# Shaping an antibody against a DUF5659 protein

The target is a DUF5659 domain-containing protein from Bacillaceae, possibly a single domain of it. The site is a patch of strands and adjoining loops, and the binder is an antibody Fv. All structures here are computed, and whether a change helps or harms binding is likewise judged by computation rather than measured.

Target sequence: MSTTEIKNTITIHSRKMAIYLQCRGFVLINMKENLSNSFKVFLFSDTPEIREAMSDYKKDNRFHTFITRIEGR

Starting design: VH: EVQLVESGGGLVQPGRSLRLSCTASGFTFSDYWMDWVRQAPGKGLEWVAEIKTEAEGDHTEYAESVKGRFTISRDDSKSIVYLQMNSLRTEDTALYYCTREGFWDVLTGKTTTEKVWGKGTTVTVSS VL: DIQMTQSPSSVSASVGDRVTITCRASQSVSDYLNWYQQKPGKAPKLLIYKASRLASGVPSRFSGSGSGTDFTLTISSLQPEDFASYFCQQGYGGTLTFGGGTKVEME

Here is the predicted structure of the unmutated complex.
């Protein structure tokens, strides 16, 4: 492999999830782009706390209502 | 070592079904988009399908030529991606590759994770 | 789907030759255009991404140019290991399309 995969990071492909995690206080470490297409990916430290926040994301109706109003309307 | 090993290919009659499997190892499977790409004998490459991660809802995309007939899915606990191929046609005859998506770093402009290809599994659809 | 028209379909060339391969997209793909090399019996290998960026470990004799609909892969001085097939691939949006390929053969 010509490049080394960074250990201890989790790759988030959803822009809304990345925004949510930052609102929860998690730090965006890096942003990359897929080699095959135009989509971006967002890298965070992989911790039990961030995985719990990702689970919380699915149930956070206030966030979903808010972000849909601002970005998607 | 990153490896992708495809299986499940074979000879089938038109109208029948076949399920391909791709077993992944050497990386955190749940973090990656996975694709199927096929190559008919003596022809070029054709992208078939892509599945995103569980965190993204396992969203899928399909080439127009296979939409409605093929289904890509994943089992992160086993590190396997599947391609269910229904209503097979002779034009589906090809070597089917499984691939793992790669990335490049927007700030440095350099690849940080390679796109990985398996060796492929052959599907022949013939009467 | 976006069609990718690749030309020529084959090239006969000698070691040391300059080889140029082109791809045309049926609509703009911006710079989301990759080039792959494939040797017989092997999986494709990425050479160029984002139209002009060399993938890691790829020799500098390979270069890519173009944007929008017209793209070019150039091998400045063909080496023995460069006899292979070459494919362009667009990645604009959520779908992927490959060109038909160009086989570079020894003259």
């Amino acid at each position: 492999m010509s490049t080394t995969e960074i250990k201890n990071t989790i790759t988030i492909h959803s822009r809304k999830m990345a925004i949510y995690l930052q609102c929860r206080g998690f730090v965006l470490i890096n942003m990359k782009e897929n080699l095959s297409n135009s989509f971006k990916v967002f890298l965070f430290s992989d911790t039990p706390e961030i995985r719990e926040a990702m689970s919380d994301y699915k149930k956070d109706n206030r966030f979903h209502t808010f972000i849909t109003r601002i970005e998607g309307r | 070592e990153v490896q992708l090993v495809e299986s499940g290919g074979g000879l089938v009659q038109p109208g029948r079904s076949l399920r391909l499997s791709c077993t992944a190892s050497g990386f955190t499977f749940s973090d990656y988009w996975m694709d199927w790409v096929r190559q008919a004998p003596g022809k070029g490459l054709e992208w078939v399908a892509e599945i995103k991660t569980e965190a993204e809802g396992d969203h899928t995309e399909y080439a127009e030529s296979v939409k409605g007939r093929f289904t890509i899915s994943r089992d992160d606990s086993k590190s396997i991606v599947y391609l269910q191929m229904n209503s097979l046609r002779t034009e589906d005859t090809a070597l089917y590759y499984c691939t793992r998506e790669g990335f490049w770093d927007v700030l440095t402009g350099k690849t940080t994770t390679e796109k990985v290809w398996g060796k492929g599994t052959t599907v022949t659809v013939s009467s | 789907d976006i069609q990718m028209t690749q030309s020529p379909s084959s090239v006969s060339a000698s070691v040391g030759d300059r080889v140029t391969i082109t791809c045309r997209a049926s609509q703009s793909v911006s710079d989301y255009l990759n080039w792959y090399q494939q040797k017989p019996g092997k999986a494709p290998k990425l050479l160029i991404y984002k139209a002009s960026r060399l993938a890691s470990g790829v020799p500098s004799r390979f270069s890519g140019s173009g944007s929008g609909t017209d793209f070019t892969l150039t091998i400045s001085s063909l080496q023995p290991e460069d006899f292979a097939s070459y494919f362009c691939q667009q990645g604009y949006g959520g779908t992927l399309t490959f060109g038909g390929g160009t086989k570079v053969e020894m003259e």

Numbering runs sequentially along each chain rather than by an antibody scheme. Binder residues are marked VH or VL, and unmarked residues belong to the target. Each trial modifies the current lead, initially the starting design.

## Trial 1: VH Gly102→Asp / VL Tyr49→Val

VH Gly102 in CDR-H3 shares a backbone hydrogen bond with target Leu35, which also rests against framework residue VL Tyr49. Would this variant be a stronger or weaker candidate for binding?

Result: Weaker, by prediction. No reliable pose emerges, and the lead stays. Adding charge while removing an aromatic ring may suit the nonpolar leucine poorly.

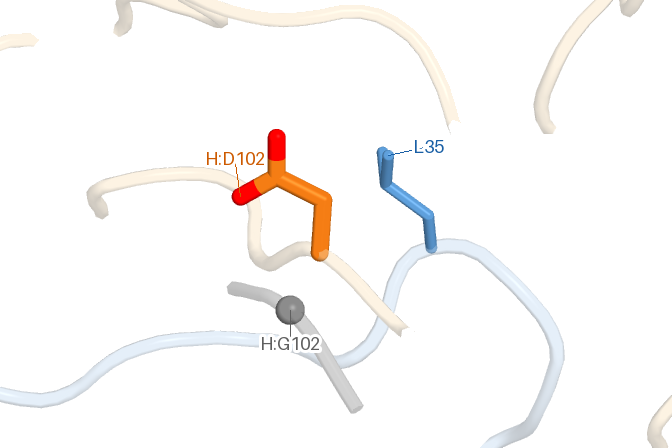
VH Gly102→Asp beside target Leu35, with the old side chain gray, the new one orange and the target blue. Only one of the repeated predictions is pictured each time, with dashes for its possible hydrogen bonds; only those that persist from model to model count as bonds in the text.

## Trial 2: VH Glu56→Gln / VH Thr113→Glu / VH Lys115→Leu

VH Glu56 in CDR-H2 touches and hydrogen-bonds to His13. In CDR-H3, VH Thr113 grazes Thr3 and Leu35, and VH Lys115 hydrogen-bonds to Ser36. Are these changes good or bad for binding?

Result: Good, as computed, and all three are kept. VH Gln56 touches His13 without the bond, VH Glu113 grazes Leu35, and VH Leu115 lies against it. VH Glu101 gains a bond to the Leu35 backbone. Better nonpolar cover for that leucine may contribute.

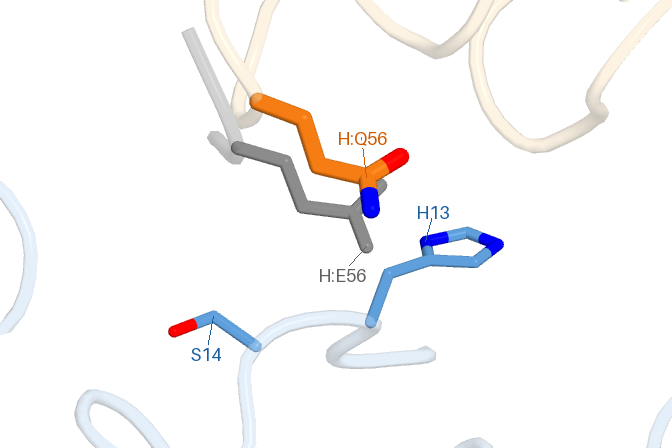
VH Glu56→Gln near target His13 and Ser14.

## Trial 3: VH Trp104→Tyr / VH Asp105→Gly / VL Tyr32→Arg

In CDR-H3, VH Trp104 pairs backbones with Glu33 and touches Glu33 and Leu35, while VH Asp105 hydrogen-bonds to Asn30. VL Tyr32 in CDR-L1 meets Ser38. Do these changes weaken binding?

Result: Yes, they are predicted to, so they are dropped. The pose is uncertain, but glycine cannot offer a side-chain bond and may loosen the loop.

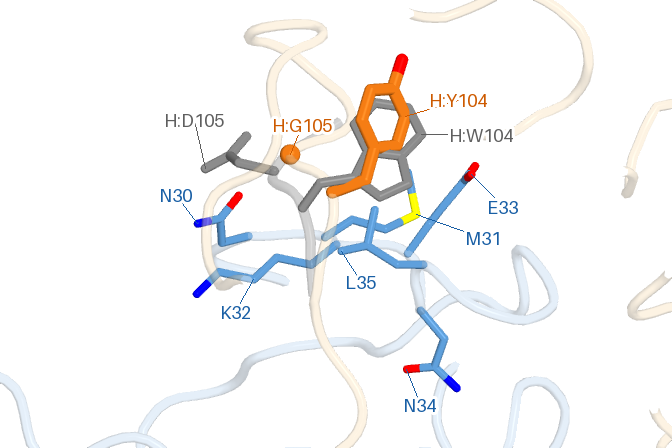
VH Trp104→Tyr / VH Asp105→Gly along target Asn30 to Leu35.

## Trial 4: VH Tyr32→Phe / VH Ala55→Gln / VL Arg53→Tyr

These residues, in CDR-H1, CDR-H2 and CDR-L2 respectively, make no consistent target contact. Would replacing them count as affinity maturation?

Result: Yes, predicted affinity rises, and this becomes the current lead. Of the three, only VH Gln55 engages the target, hydrogen-bonding to the backbone of Thr11 and His13. VH Glu113 gains a salt bridge to Lys32, while VH Asp31 loses one to Lys7. Glutamine's longer, polar reach is a plausible cause, though it is not tested alone.

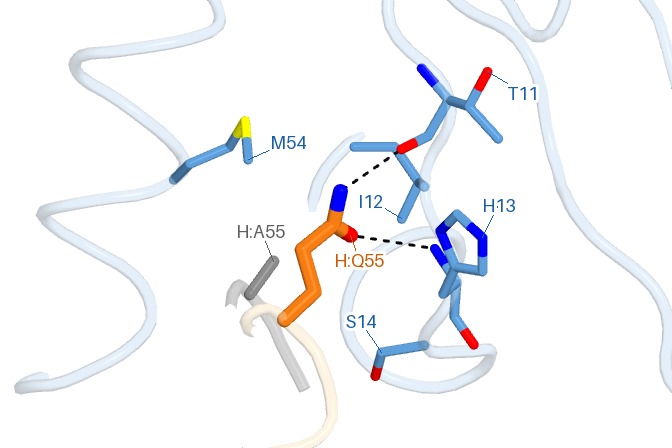
VH Ala55→Gln near target Thr11, Ile12 and His13.

## Trial 5: VH Thr53→Ile / VH Gly102→Arg / VL Gly91→Arg

VH Thr53 in CDR-H2 touches His13, VH Gly102 bonds to Leu35, and VL Gly91 in CDR-L3 skims Ser36 to Ser38. Does this variant retain less affinity than the current lead?

Result: Yes, far less by prediction, and it is discarded. It finds no dependable pose. Two arginines may not fit where glycines approach the target loop.

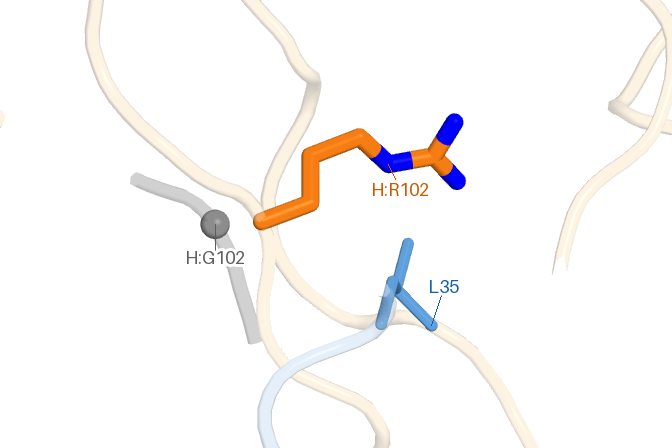
VH Gly102→Arg beside target Leu35.

## Trial 6: VH Glu101→Asp / VH Phe103→Arg / VH Asp105→Asn

In CDR-H3, VH Glu101 hydrogen-bonds to Leu35 and Ser36, VH Phe103 lies across Lys32, Asn34 and Val41, and VH Asp105 bonds to Asn30. Is this variant an improvement?

Result: No, it is a large predicted step backward, and the lead stands. Its placement is unresolved. Aspartate may be too short, and arginine would put positive charge beside Lys32.

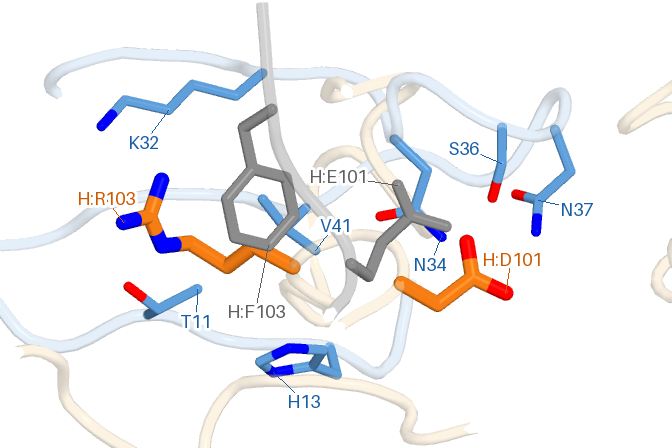
VH Glu101→Asp / VH Phe103→Arg overlaid on the lead's pose, near target Lys32, Asn34, Ser36 and Val41.

## Trial 7: VH Ser30→Asp / VH Trp104→Met

VH Ser30 in CDR-H1 has no lasting contact, while VH Trp104 covers Glu33 and Leu35. Would this variant be a stronger or weaker candidate?

Result: Stronger, the prediction suggests, and both changes carry forward. VH Met104 preserves tryptophan's contacts, including the backbone bond. His13 gains a hydrogen bond from VH Thr53, contact with VH Gln55 and a light touch from VH Asp30, although Leu35 loses some partners. Flexible, nonpolar methionine may let the interface settle differently.

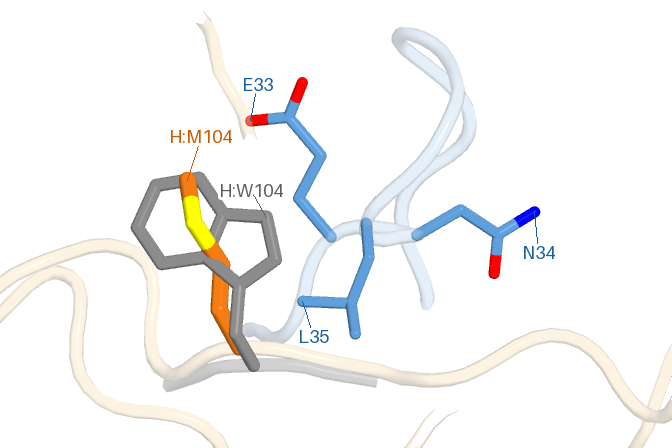
VH Trp104→Met beside target Glu33, Asn34 and Leu35.

## Trial 8: VL Asp31→Lys / VL Ser52→Thr / VL Tyr92→Ala

These positions in CDR-L1, CDR-L2 and CDR-L3 have no stable hold on the target. Is changing them good or bad for binding?

Result: Good, as modelled, and the variant takes the lead. The new residues make no steady contact either, though VH Asp31 gains a hydrogen bond to Thr11. The contacts do not clearly explain the gain.

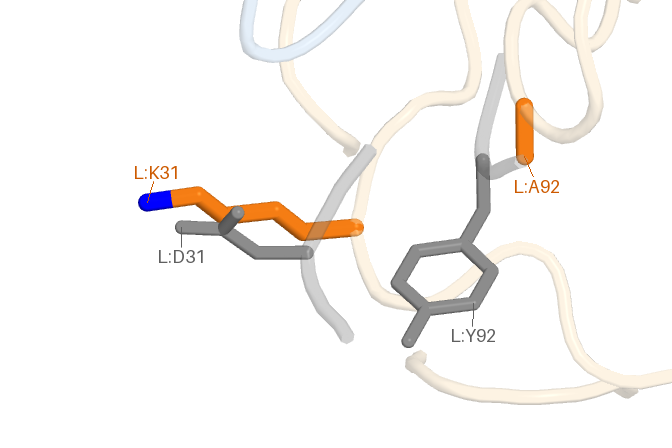
VL Tyr92→Ala / VL Asp31→Lys, with no target residue close enough to draw.

## Trial 9: VL Tyr49→His / VL Gly91→Asp

VL Tyr49 rests against Leu35, and VL Gly91 brushes Ser36 and Asn37. Does this pair of changes weaken binding?

Result: Yes, predicted binding falls sharply, and neither is kept. No trustworthy pose appears. Histidine offers less nonpolar surface, and aspartate may crowd the target loop.

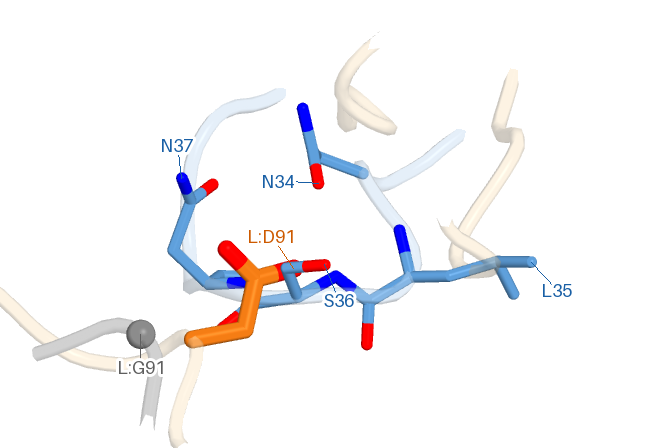
VL Gly91→Asp overlaid on the lead's pose, near target Asn34 to Asn37.

## Trial 10: VH Asp31→Leu / VH Trp33→Val / VH Glu101→His

In CDR-H1, VH Asp31 hydrogen-bonds to Thr11 and VH Trp33 touches Phe39. VH Glu101 bonds to Ser36. Would these changes mature affinity?

Result: No, they greatly erode predicted affinity and are dropped. VH Leu31 touches Thr11 without bonding, VH Val33 loses Phe39, and VH His101 bonds to Asn34 instead of Ser36. Contacts gained elsewhere apparently cannot replace the lost bonds and aromatic packing.

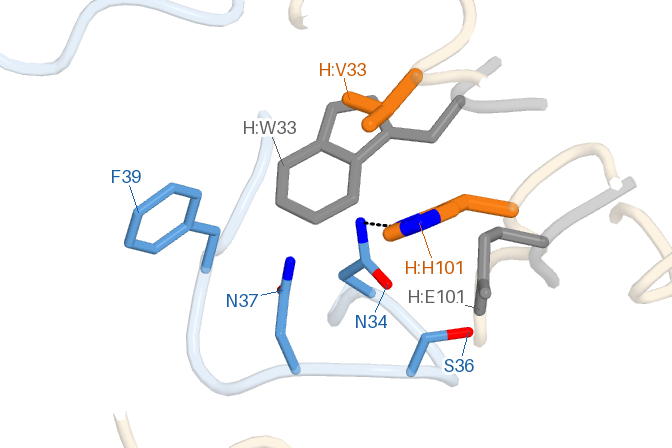
VH Glu101→His / VH Trp33→Val near target Asn34, Ser36 and Phe39.

## Trial 11: VH Gly102→Val / VH Phe103→Lys

VH Gly102 pairs backbones with Leu35, and VH Phe103 covers Lys32 to Asn34 and Val41. Does this variant retain less affinity?

Result: Yes, it is expected to retain less, so the lead holds. VH Val102 keeps the bond and adds contact with Leu35. VH Lys103 covers the same patch and bonds to Asn34, but neighboring contacts with Lys32 and Glu33 fade. Lysine's charge may be unwelcome beside Lys32 and nonpolar Val41.

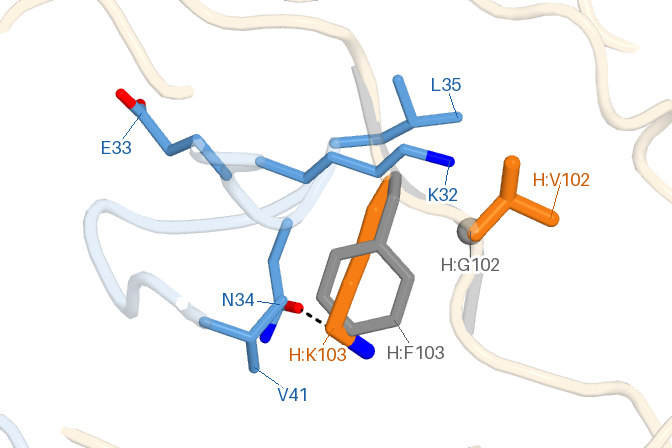
VH Phe103→Lys / VH Gly102→Val near target Lys32 to Leu35 and Val41.

## Trial 12: VH Gly102→Lys / VH Met104→Lys / VL Gln89→Arg

VH Gly102 and VH Met104 bond to the backbone of Leu35 and Glu33 respectively. VL Gln89 in CDR-L3 grazes Ser36. Does this variant improve on the current lead?

Result: No, it is predicted to be much worse and is set aside. Both backbone bonds survive and VL Arg89 bonds to Ser36, but VH Lys104 loses methionine's packing. The salt bridge from VH Glu113 to Lys32 also disappears. The added positive charge may disturb the loop's fit.

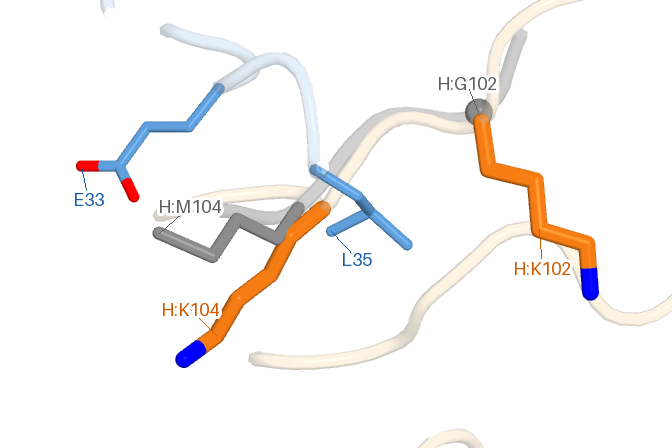
VH Met104→Lys / VH Gly102→Lys beside target Glu33 and Leu35.

## Trial 13: VH Met104→Tyr / VL Ala92→His

VH Met104 lies against Glu33 and Leu35, while VL Ala92 has no regular partner. Would this be a stronger or weaker candidate?

Result: Weaker, as computed, leaving the lead unchanged. VH Tyr104 keeps those contacts and adds a hydrogen bond to Glu33, and VL His92 stays unengaged. The contacts do not account for the decline.

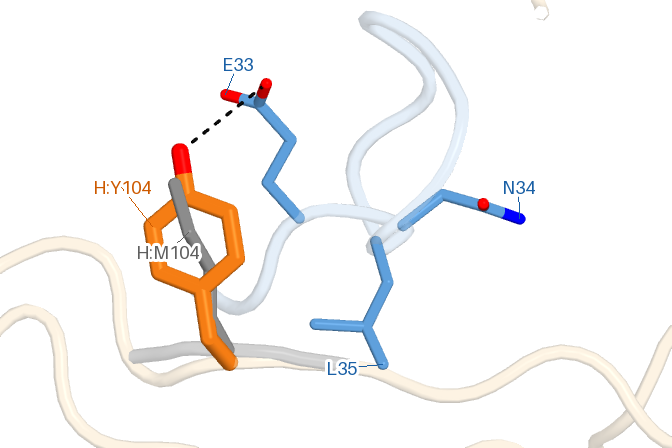
VH Met104→Tyr beside target Glu33, Asn34 and Leu35.

## Trial 14: VH Asp31→Phe / VH Trp33→Leu / VL Gln89→Pro

VH Asp31 bonds to Thr11, VH Trp33 meets Phe39, and VL Gln89 skims Ser36. Is this combination good or bad for binding?

Result: Very bad, by prediction, and it is not kept. VH Phe31 touches Thr11 without the bond, while VH Leu33 and VL Pro89 lose contact. The losses at Thr11 and Phe39 echo trial 10, suggesting they matter, though proline may also distort CDR-L3.

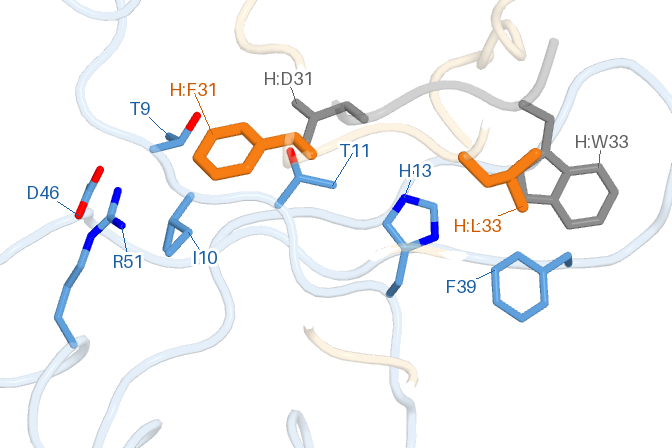
VH Asp31→Phe / VH Trp33→Leu near target Thr11, His13 and Phe39.

## Trial 15: VH Asp31→Trp / VH Met104→Val / VL Gln89→Arg

VH Asp31 bonds to Thr11 and, through its backbone, to His13. VH Met104 covers Glu33 and Leu35, and VL Gln89 brushes Ser36. Do these changes weaken binding?

Result: Yes, severely in the prediction, so the lead remains. VH Val104 preserves the contacts and VL Arg89 bonds to Ser36, but VH Trp31 loses both hydrogen bonds. A bulky ring probably suits that polar spot poorly.

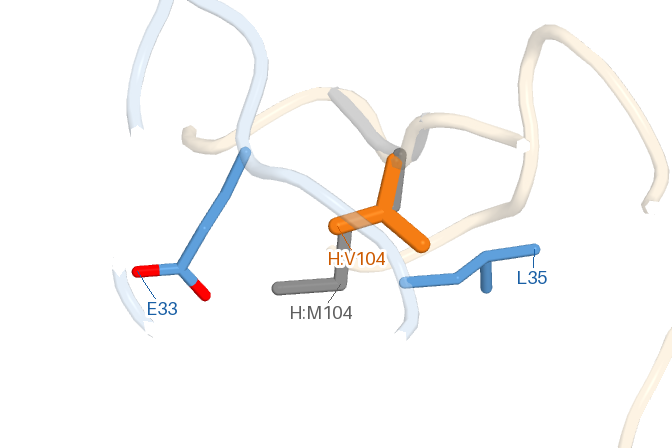
VH Met104→Val beside target Glu33 and Leu35.

## Trial 16: VH Thr111→Glu / VL Gly91→Tyr / VL Leu96→Ile

VH Thr111 in CDR-H3 touches Leu35. In CDR-L3, VL Gly91 grazes Ser36 and Asn37, and VL Leu96 has no consistent contact. Would this count as affinity maturation?

Result: No, predicted affinity drops steeply, and the variant is discarded. With no reliable pose, charge beside Leu35 and crowding from tyrosine remain only possibilities.

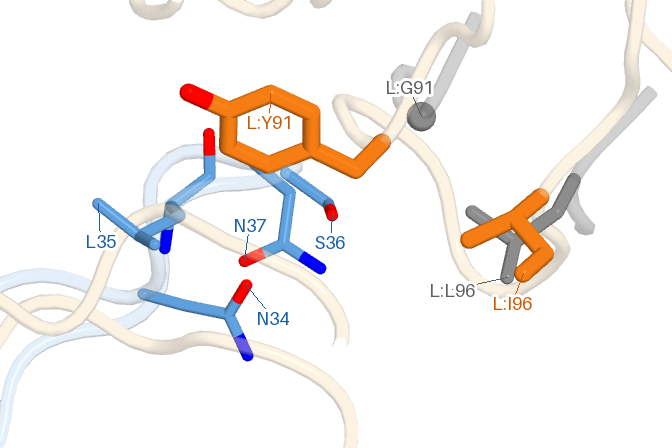
VL Gly91→Tyr / VL Leu96→Ile overlaid on the lead's pose, near target Asn34 to Asn37.

## Trial 17: VH Gln55→Leu / VH Gln56→Asp

VH Gln55 bonds to the backbone of Thr11 and His13, and VH Gln56 touches His13 and Phe39. Does this variant retain less affinity?

Result: Yes, much less as modelled, and neither change is kept. VH Leu55 trades its hydrogen bonds for contact with Met54, and VH Asp56 loses Phe39. The bonds from VH Asp31 to Thr11 and VH Glu101 to Ser36 also vanish. The target backbone here likely prefers an amide partner.

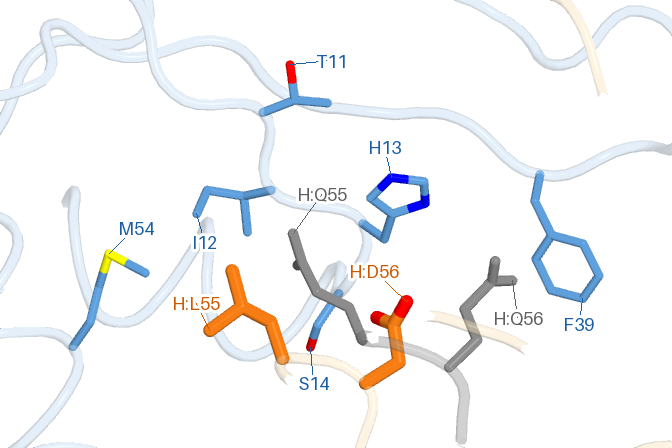
VH Gln55→Leu / VH Gln56→Asp near target Thr11, His13, Phe39 and Met54.

## What this target wants

The best design comes from trial 8 and also carries the changes from trials 2, 4 and 7. It is predicted to bind far better than the start, with moderate confidence in its interface.

Final design: VH: EVQLVESGGGLVQPGRSLRLSCTASGFTFDDFWMDWVRQAPGKGLEWVAEIKTEQQGDHTEYAESVKGRFTISRDDSKSIVYLQMNSLRTEDTALYYCTREGFMDVLTGKTTEELVWGKGTTVTVSS VL: DIQMTQSPSSVSASVGDRVTITCRASQSVSKYLNWYQQKPGKAPKLLIYKATYLASGVPSRFSGSGSGTDFTLTISSLQPEDFASYFCQQGAGGTLTFGGGTKVEME

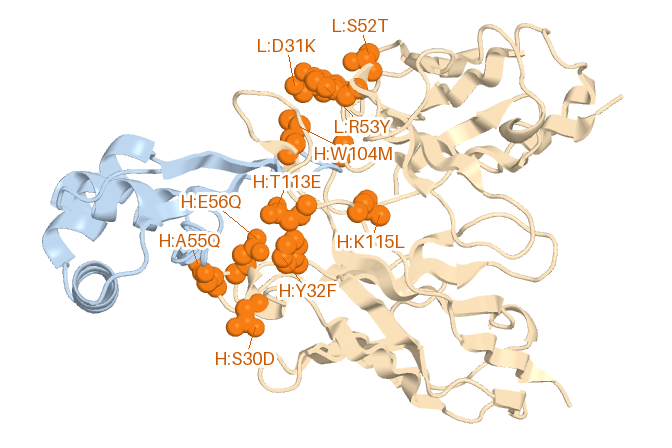
The final complex, with the target pale blue, the binder pale orange and side chains that differ from the start as orange spheres.

Because every trial combines changes, preferences at single positions are inferences. The predictions favor a CDR-H3 that follows the target backbone, with VH Gly102, VH Met104 and VH Val106 bonding to Leu35, Glu33 and Met31. They favor an aromatic ring at VH 103 and a flexible nonpolar side chain at VH 104. Leu35 suits uncharged neighbors such as VL Tyr49 and VH Thr111, while VH Glu113 and VL Lys50 supply opposite charges for Lys32 and Glu33.

Around that core, the predictions favor hydrogen-bonding side chains: VH Asp31 and VH Gln55 by Thr11 and His13, VH Glu101 at Ser36, and VH Asp105 at Asn30. A large aromatic at VH 33 reaches Phe39.

They disfavor replacing the glycines at VH 102 and VL 91, adding positive charge across VH 102 to 104, and putting hydrophobic side chains at VH 31 or VH 55.